# Tuning a minibinder against a glutathione S-transferase

The target is a glutathione S-transferase from Phyllobacteriaceae, a member of an enzyme family known for attaching glutathione to reactive compounds. The site combines a helix and strand near its N-terminus with a helix and loop near its C-terminus.

Target sequence: MKKMKLYGSSRSPYVRKVLIAAHETGAIRDIVVEPMVVTALAANPTMLSVNPLGQIPTLILDDGQALFDSNVICRYLDLVPGKAQLHPREVAAEIAMMRLLALGDGLIAALMSLLSEKSRNQPDQSERRLAALKEKLPLIFAALEAEAPGMMHAPFDMAQIAIASALSYIDFRLPADVVWRDAYPSLANWFAALSQRPSVVATAYFDELAAAAASSGKQEKAGKA

Starting binder, a helical protein of 90 residues: MKIEEIQKELYELRAELRKASKEAGYEKYMWEYQNLFNISLRGEKNAEKAYELLKEMIEALKSGDKEKIKELRKKSKELMEKIMEEWDKE

Structure prediction before any mutation:
Amino acid sequence: MKKMKLYGSSRSPYVRKVLIAAHETGAIRDIVVEPMVVTALAANPTMLSVNPLGQIPTLILDDGQALFDSNVICRYLDLVPGKAQLHPREVAAEIAMMRLLALGDGLIAALMSLLSEKSRNQPDQSERRLAALKEKLPLIFAALEAEAPGMMHAPFDMAQIAIASALSYIDFRLPADVVWRDAYPSLANWFAALSQRPSVVATAYFDELAAAAASSGKQEKAGKA
Amino acid sequence: MKIEEIQKELYELRAELRKASKEAGYEKYMWEYQNLFNISLRGEKNAEKAYELLKEMIEALKSGDKEKIKELRKKSKELMEKIMEEWDKE
Repeated sequence: MKKMKLYGSSRSPYVRKVLIAAHETGAIRDIVVEPMVVTALAANPTMLSVNPLGQIPTLILDDGQALFDSNVICRYLDLVPGKAQLHPREVAAEIAMMRLLALGDGLIAALMSLLSEKSRNQPDQSERRLAALKEKLPLIFAALEAEAPGMMHAPFDMAQIAIASALSYIDFRLPADVVWRDAYPSLANWFAALSQRPSVVATAYFDELAAAAASSGKQEKAGKA
Repeated sequence: MKIEEIQKELYELRAELRKASKEAGYEKYMWEYQNLFNISLRGEKNAEKAYELLKEMIEALKSGDKEKIKELRKKSKELMEKIMEEWDKE
């Protein structure tokens, strides 16, 4: 195997799914991460040259082939026999895992939509979109709460990776906006236990752009003084 | 068996490195360290070298020693380049 390049970031829950899977399968030692800033407002010519969706994560194989999205990448990494089996081989178990994975991915999408909407200036914010997200989130959490006892005793898989990436993202970006642990104690118990896992610890979010944000804060404070 | 011990130590250093990097304002360089952590696991000698360099980096970050941080970043890039060259020959 061989050298692979992962276009990614330390701030993306979809990239984190790939990083956790790479650690679990041992493929992480064959991957060099190339940090990439991708926004909906600015095309990245390097990304567009290899991925027409212009999105991260994108995995470049040693033969130049590009794999995307995160679920395709994670499946590819899990095909290498060895340390982990993140995708069940038995059909019914695979479908059950994929259904729960879709719920985890759906939570990621809802959280990113919420963050995106909240970051807009107030006249541009859609009250209707915010209301729809706020109505949907409790239903997603209730479904995850119901699944949590089974996840506690199940082998670690892609669904759990997606859910962990989503819940960690709340702590990273939305801790005041999405408060969930007291209402969903089985999920909280599962997540606390899962958070001790080396692959989850190793892939914790960080903000490689934080210095720019700190400079902006200093400028604002200095303008007031 | 030595590689297994180094792997455990490298995982423990990641949390400490993230904290030290955040407190020192060096988070923008974290991918240099994460990539070195990851690919050095391909061989015991390089994993041991990576462990020692990253342990020194944590101490330099905690002390705010900017010249040592610059020196260690250079050494980390050199080790990364060496690992990549060895990989090309496999």

All structures and binding outcomes here come from computer prediction, not from measurement. Each mutant is made from the working design, the best so far, and compared with it. Changes always refer to the binder, and target residues are identified as such.

## Mutant 1

Predicted binding is much weaker with p.Trp31Lys/p.Arg42Asn, and the starting binder remains the working design. Both positions lie in helix 2. Trp31 rests against target Ser9, Ser10, Val33, Pro35 and Phe206, while Arg42 lies along target Arg29 and forms a salt bridge with target Asp30. Lysine lacks the broad ring and asparagine lacks the charge, so two anchors are probably lost together. The mutant has no reliable placement on the target.

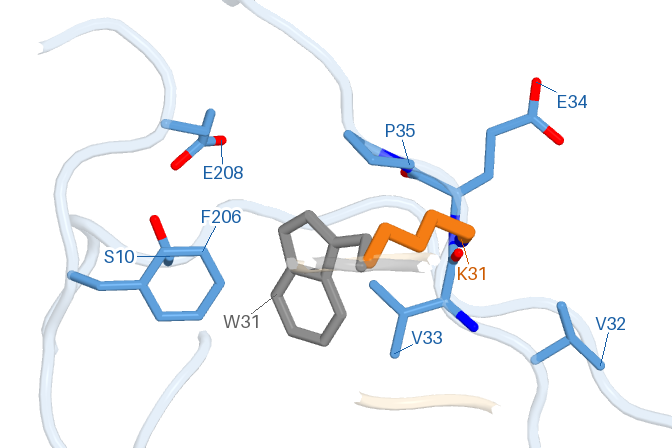
The p.Trp31Lys change, overlaid on the earlier pose near target Val33, Pro35 and Phe206, with the old side chain gray, the new one orange and target residues blue. The close-ups each come from a single predicted structure, whose polar contacts are dashed; the text counts only contacts that most of the models share.

## Mutant 2

The combination p.Lys28Arg/p.Met30Glu/p.Arg42Lys/p.Met84Lys greatly underperforms in silico and yields no dependable pose. In the working design, Met30 of helix 2 contacts target Phe206, and Met84 of helix 4 contacts target Lys3 and Val32. Putting charges on these greasy contacts is a likelier cause than the conservative swaps at Lys28, which only grazes target Glu208, and at Arg42.

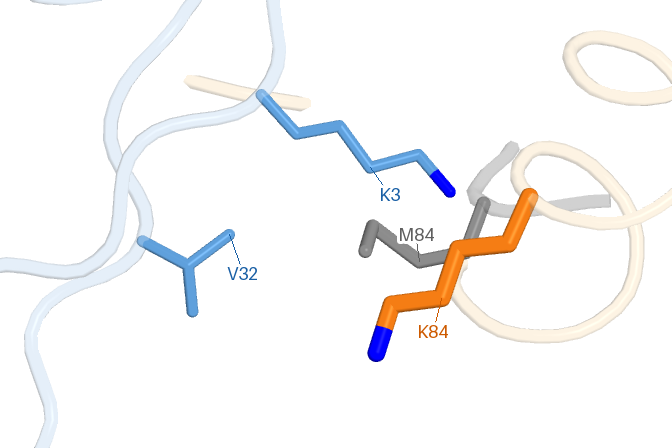
The p.Met84Lys change, overlaid on the earlier pose beside target Lys3 and Val32.

## Mutant 3

The pair p.Met30Leu/p.Asn35Leu is predicted to weaken binding sharply, leaving the binder's position uncertain. Asn35, in helix 2, contacts target Val32 and Val33 and hydrogen-bonds to the latter's backbone. A leucine side chain cannot make that bond. Leucine at 30 stays hydrophobic, though its branched shape may fit target Phe206 less well.

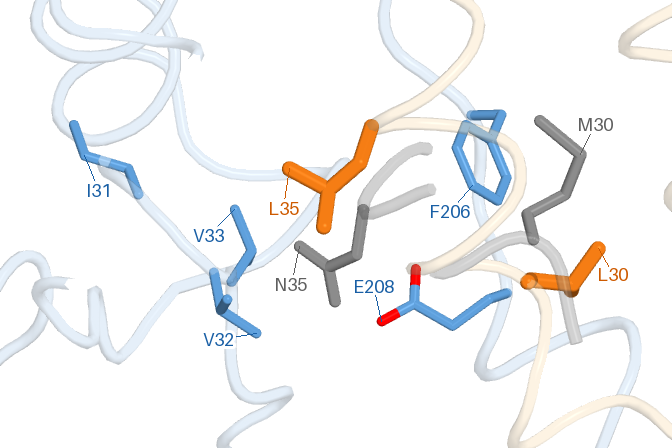
The p.Asn35Leu and p.Met30Leu changes, with target Val32, Val33 and Phe206.

## Mutant 4

With p.Arg14Ala/p.Glu27Pro/p.Gln34Arg/p.Trp87Thr, predicted binding is far weaker, and no convincing complex emerges. In the working design, Arg14 of helix 1 meets target Ala202, Glu27 of helix 2 meets target Asp207, and Trp87 of helix 4 covers target Lys2, Lys3 and Asp30. Gln34 is only marginally involved. Alanine and threonine offer much less surface, and proline may disturb helix 2.

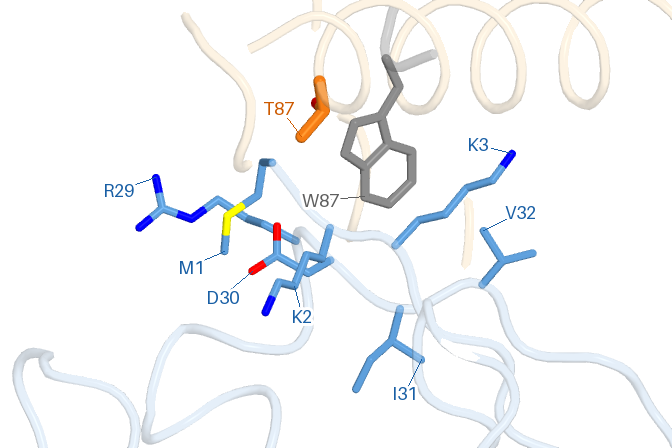
The p.Trp87Thr change, with target Lys2, Lys3 and Asp30.

## Mutant 5

The double change p.Arg14Lys/p.Glu27Lys underperforms heavily in silico, again without a trustworthy pose. Lysine keeps the charge at 14 and reverses it at 27, where it might seem to suit target Asp207. The old contacts do not explain so large a loss.

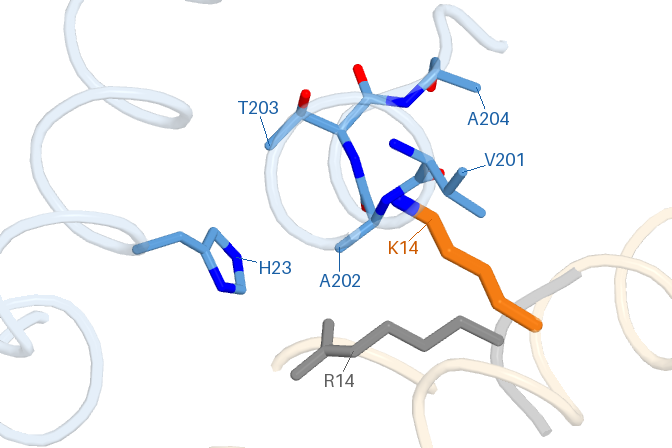
The p.Arg14Lys change, overlaid on the earlier pose near target Ala202 and Ala204.

## Mutant 6

The set p.Gln7Glu/p.Arg14Phe/p.Lys28Arg/p.Asn38Gly is predicted to strengthen binding and becomes the working design. In helix 1, Gln7 had no lasting contact, whereas Glu7 forms salt bridges with target Arg29 and Lys83. Phe14 keeps the contact with target Ala202, now as a nonpolar ring against a methyl group. In helix 2, Arg28 reaches target Ala212 and hydrogen-bonds to target Ser215, while Gly38 gives up most of the contact with target Ile28.

Unchanged residues adjust too. Arg18, in helix 1, leaves target Phe206 and hydrogen-bonds to the backbone of target Ala202 and Ala204, and Glu27 shifts from target Asp207 to Phe206. The new polar bonds plausibly help, but no single change can be credited.

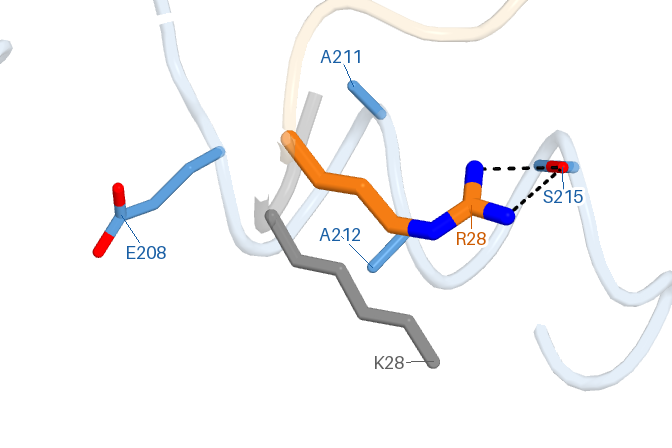
The p.Lys28Arg change, with target Glu208, Ala212 and Ser215.

## Mutant 7

Predicted binding is much weaker for p.Glu27Arg/p.Leu41Tyr, both in helix 2. Locally, little seems amiss: Arg27 retains target Phe206 and adds a hydrogen bond to the backbone of target Asp207, while Tyr41 retains target Arg29. Elsewhere, however, Arg28 loses target Ala212, Trp31 loses target Phe206, and Arg42 stops packing against target Arg29. The larger side chains may unsettle the whole helix.

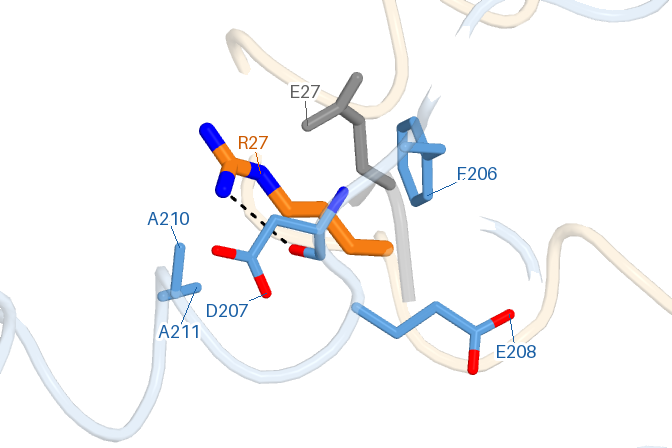
The p.Glu27Arg change, with target Phe206, Asp207 and Glu208.

## Mutant 8

The combination p.Arg28Asp/p.Gly38Val/p.Arg42His/p.Met84Glu is predicted to weaken binding greatly. Asp28 keeps the hydrogen bond to target Ser215, and Val38 gains contact with target Ile28. However, His42 loses the salt bridge to target Asp30, and Glu84 only brushes target Lys3 and Val32. These losses probably outweigh the added packing.

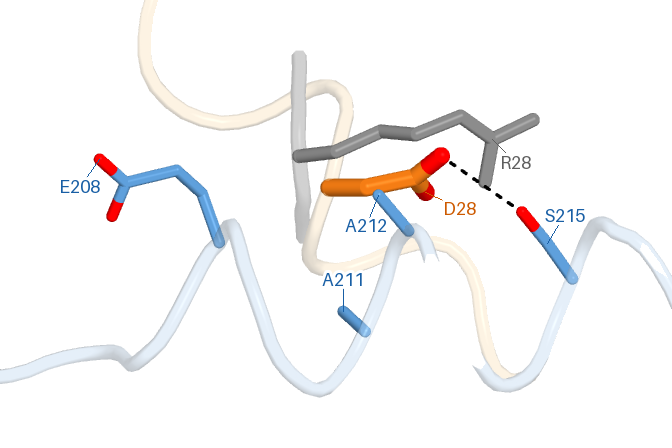
The p.Arg28Asp change, with target Ala211, Ala212 and Ser215.

## Mutant 9

In silico, p.Arg18Gln/p.Phe37Asn/p.Arg42Lys/p.Met84Leu underperforms by a wide margin. Gln18 trades arginine's bonds to target Ala202 and Ala204 for one to the backbone of target Tyr205. Asn37, in helix 2, nearly loses target His23, which the phenylalanine ring packed against, and Leu84 scarcely reaches target Lys3 and Val32. Lys42 preserves arginine's contacts, salt bridge included, making it the least likely cause.

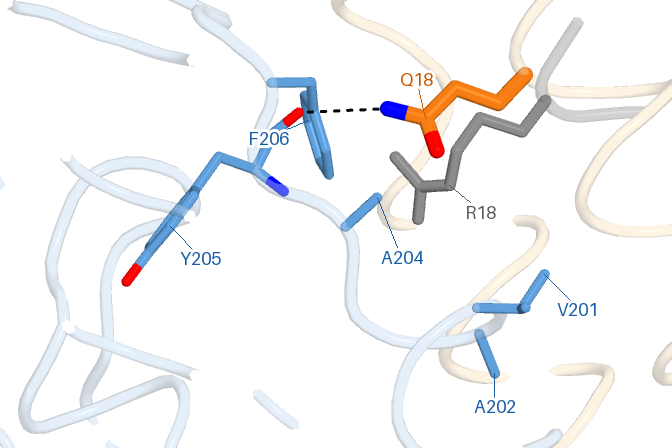
The p.Arg18Gln change, with target Ala202, Ala204 and Tyr205.

## Mutant 10

With p.Arg28Asn/p.Phe37Trp/p.Ile39Tyr/p.Leu41Gln, all in helix 2, predicted binding is far weaker. Asn28 lacks the hydrogen bond to target Ser215, while Trp37 and Gln41 keep their predecessors' partners. Tyr39 turns a marginal position into a broad contact with target Arg29 through Val32, including a backbone hydrogen bond. Yet Met80 of helix 4 loses target Val32, and Arg42 no longer packs against target Arg29, suggesting that the new ring crowds out established contacts.

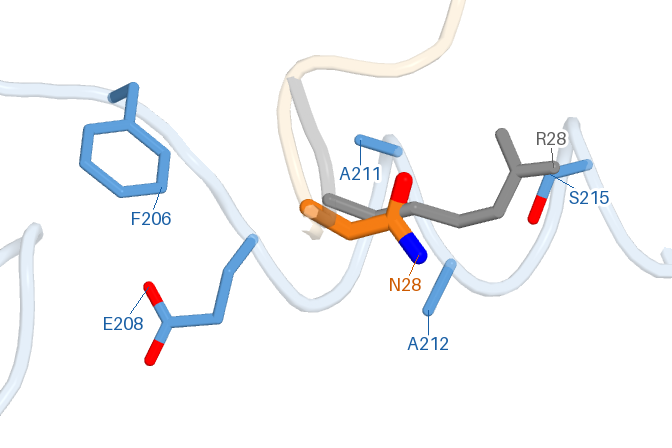
The p.Arg28Asn change, with target Ala211, Ala212 and Ser215.

## Mutant 11

The set p.Phe14Leu/p.Arg18Met/p.Gly38Tyr/p.Trp87Met is predicted to weaken binding, though less severely than the preceding mutant. Leu14 still meets target Ala202, and Tyr38 adds contacts with target His23 and Ile28. Met18 stays against target Ala204 but cannot make arginine's backbone hydrogen bonds, and Met87 keeps target Lys3 while losing Asp30. Retained nonpolar packing may cushion these losses.

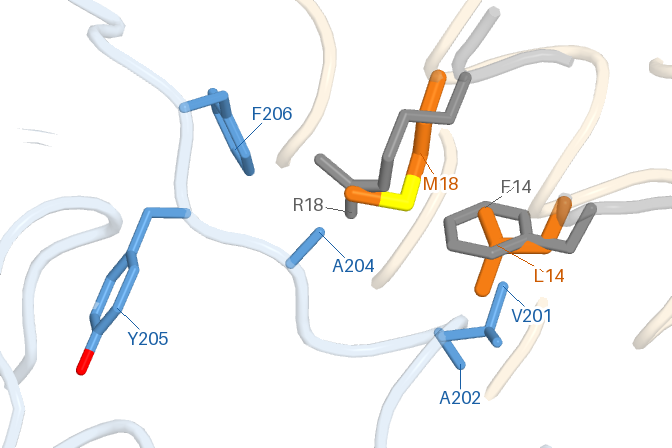
The p.Arg18Met and p.Phe14Leu changes, with target Ala202, Ala204 and Phe206.

## Mutant 12

Predicted binding becomes much weaker with p.Arg18Ser/p.Glu27Asp/p.Gln34Glu/p.Leu41Phe. Ser18 makes no lasting contact, apparently being too short to reach the target backbone, and this is the clearest loss. Asp27 keeps target Phe206, Glu34 just grazes target Leu19, and Phe41 contacts target Ile28 instead of Arg29.

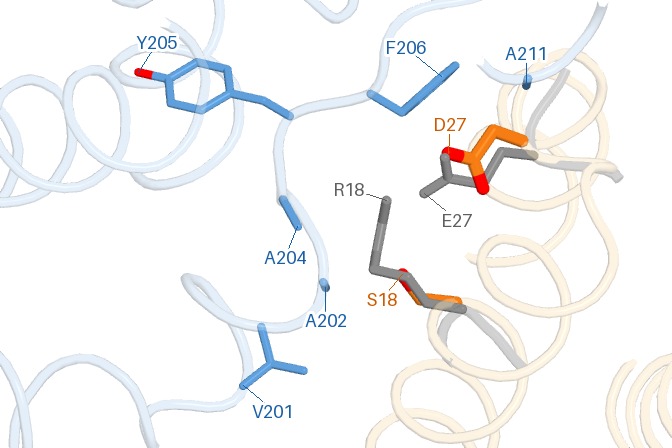
The p.Arg18Ser and p.Glu27Asp changes, with target Ala202, Ala204 and Phe206.

## Mutant 13

The mutant p.Glu7Lys/p.Arg18Asp/p.Gln34Lys/p.Trp87Phe greatly underperforms in silico and docks differently. Lys7 loses the salt bridges and lies by target Gln196 and Val201. Asp18 meets target Phe206 without arginine's backbone bonds, Lys34 makes only glancing contact, and Phe87 moves to target Thr25, Gly26 and Lys83. The charge reversals may drive the shift, since lysine would repel target Arg29 and Lys83, and aspartate cannot donate hydrogen bonds to backbone carbonyls.

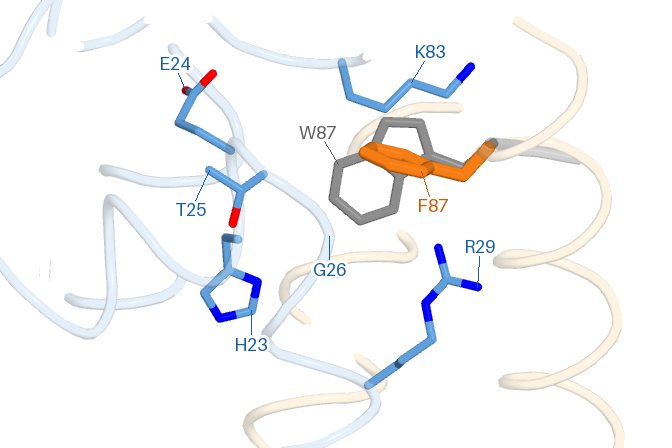
The p.Trp87Phe change, with the old binder overlaid on the new pose near target Thr25, Gly26 and Lys83.

## Mutant 14

Together, p.Phe14His/p.Gly25Lys/p.Arg28Gln/p.Arg42Tyr are predicted to weaken binding sharply. His14 and Gln28 keep the existing partners. In the loop before helix 2, Lys25 loses the hydrogen bond that the glycine backbone made to target Ser215, perhaps because the turn needs glycine's flexibility. Tyr42 abandons target Arg29 and Asp30 for Met1, and the unchanged Arg18 loses its bond to target Ala202.

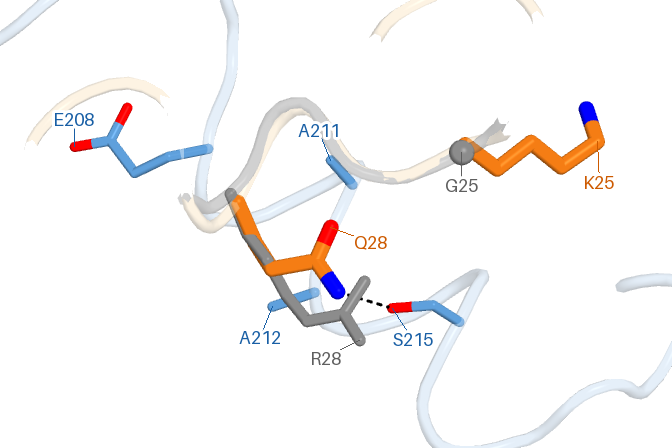
The p.Arg28Gln and p.Gly25Lys changes, with target Ala211, Ala212 and Ser215.

## Mutant 15

For p.Glu7Asn/p.Tyr11Leu, both in helix 1, predicted binding is far weaker. Neutral Asn7 forms no salt bridges or other steady contacts. Tyr11 hydrogen-bonds to target His23 and packs against it and target Pro198 and Ala202, whereas leucine, lacking ring and hydroxyl, meets only target Val201. Phe37 and Leu41 also lose their partners, so this part of helix 1 may help seat helix 2.

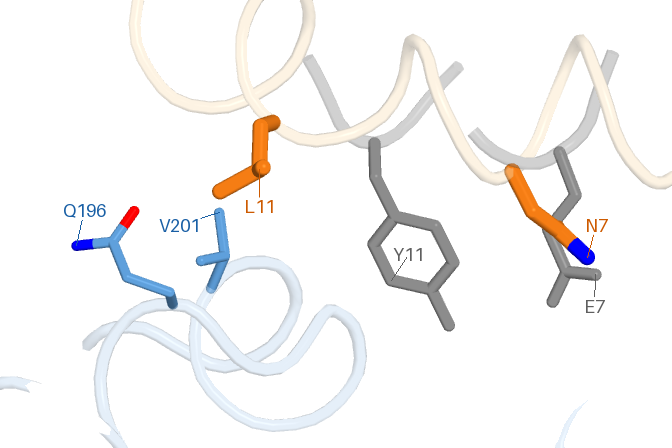
The p.Tyr11Leu and p.Glu7Asn changes, with the old binder overlaid on the new pose near target Gln196 and Val201.

## Mutant 16

The pair p.Ser21Val/p.Gln34Val outperforms the working design in silico and replaces it. Neither position, in helices 1 and 2 respectively, has a steady target contact before or after. Arg18 gains packing against target Ala202, while Arg28 loses target Ala212. These small shifts do not clearly explain the gain, and the valines may act indirectly through the binder's own packing.

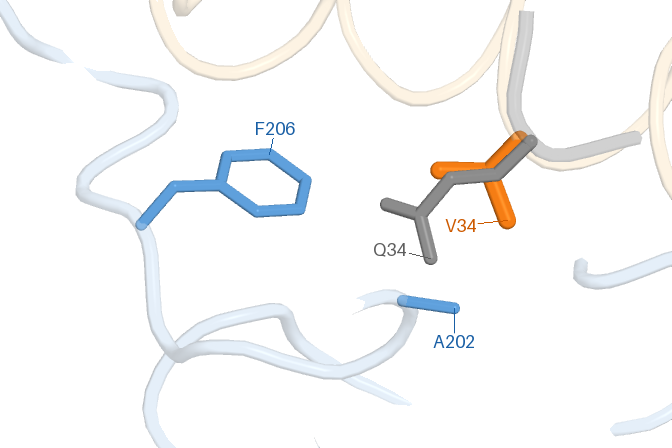
The p.Gln34Val change, with target Ala202 and Phe206.

## The final design

Mutant 16 is the best design overall, carrying p.Gln7Glu/p.Arg14Phe/p.Ser21Val/p.Lys28Arg/p.Gln34Val/p.Asn38Gly. Its predicted binding is much stronger than that of the starting binder, and its interface is modelled with confidence.

Final sequence: MKIEEIEKELYELFAELRKAVKEAGYERYMWEYVNLFGISLRGEKNAEKAYELLKEMIEALKSGDKEKIKELRKKSKELMEKIMEEWDKE

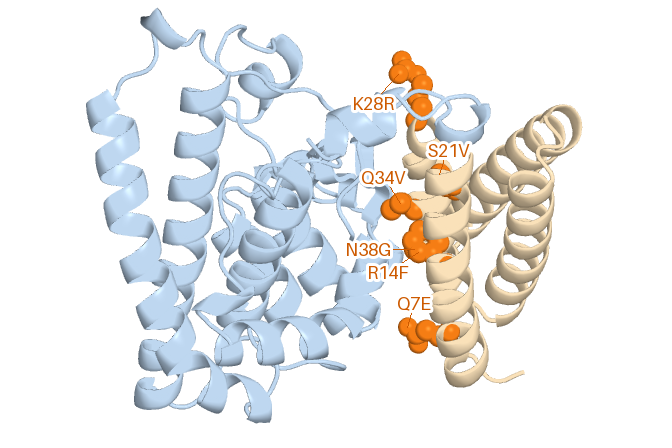
The whole final complex, with the target pale blue, the binder pale orange and side chains that differ from the start as orange spheres.

## What this target wants from a binder

Because every mutant combines changes, preferences at single positions are inferences. In helix 1, the predictions favor an acid at 7 for target Arg29 and Lys83, tyrosine at 11 for target His23, and phenylalanine at 14 over target Ala202. Position 18 is best served by arginine, a long hydrogen-bond donor that reaches the backbone of target Ala202 and Ala204.

In helix 2, they favor Glu27, Met30 and Trp31 around target Phe206, with the tryptophan also covering target Val33 and Pro35 and hydrogen-bonding to target Glu208. Asn35 supplies a bond to the target strand, Phe37 and Leu41 pack against target His23 and Arg29 respectively, and a long basic residue at 42 pairs with target Asp30. In helix 4, Met80 and Met84 cover target Val32, while Trp87 and the acidic Asp88 engage target Lys3.

The predictions disfavor removing these salt bridges and backbone bonds, shrinking the aromatic anchors, and putting charges at 30 or 84. Added bulk at 39 or 41 also warrants caution, since a new contact is of little use if established ones are lost.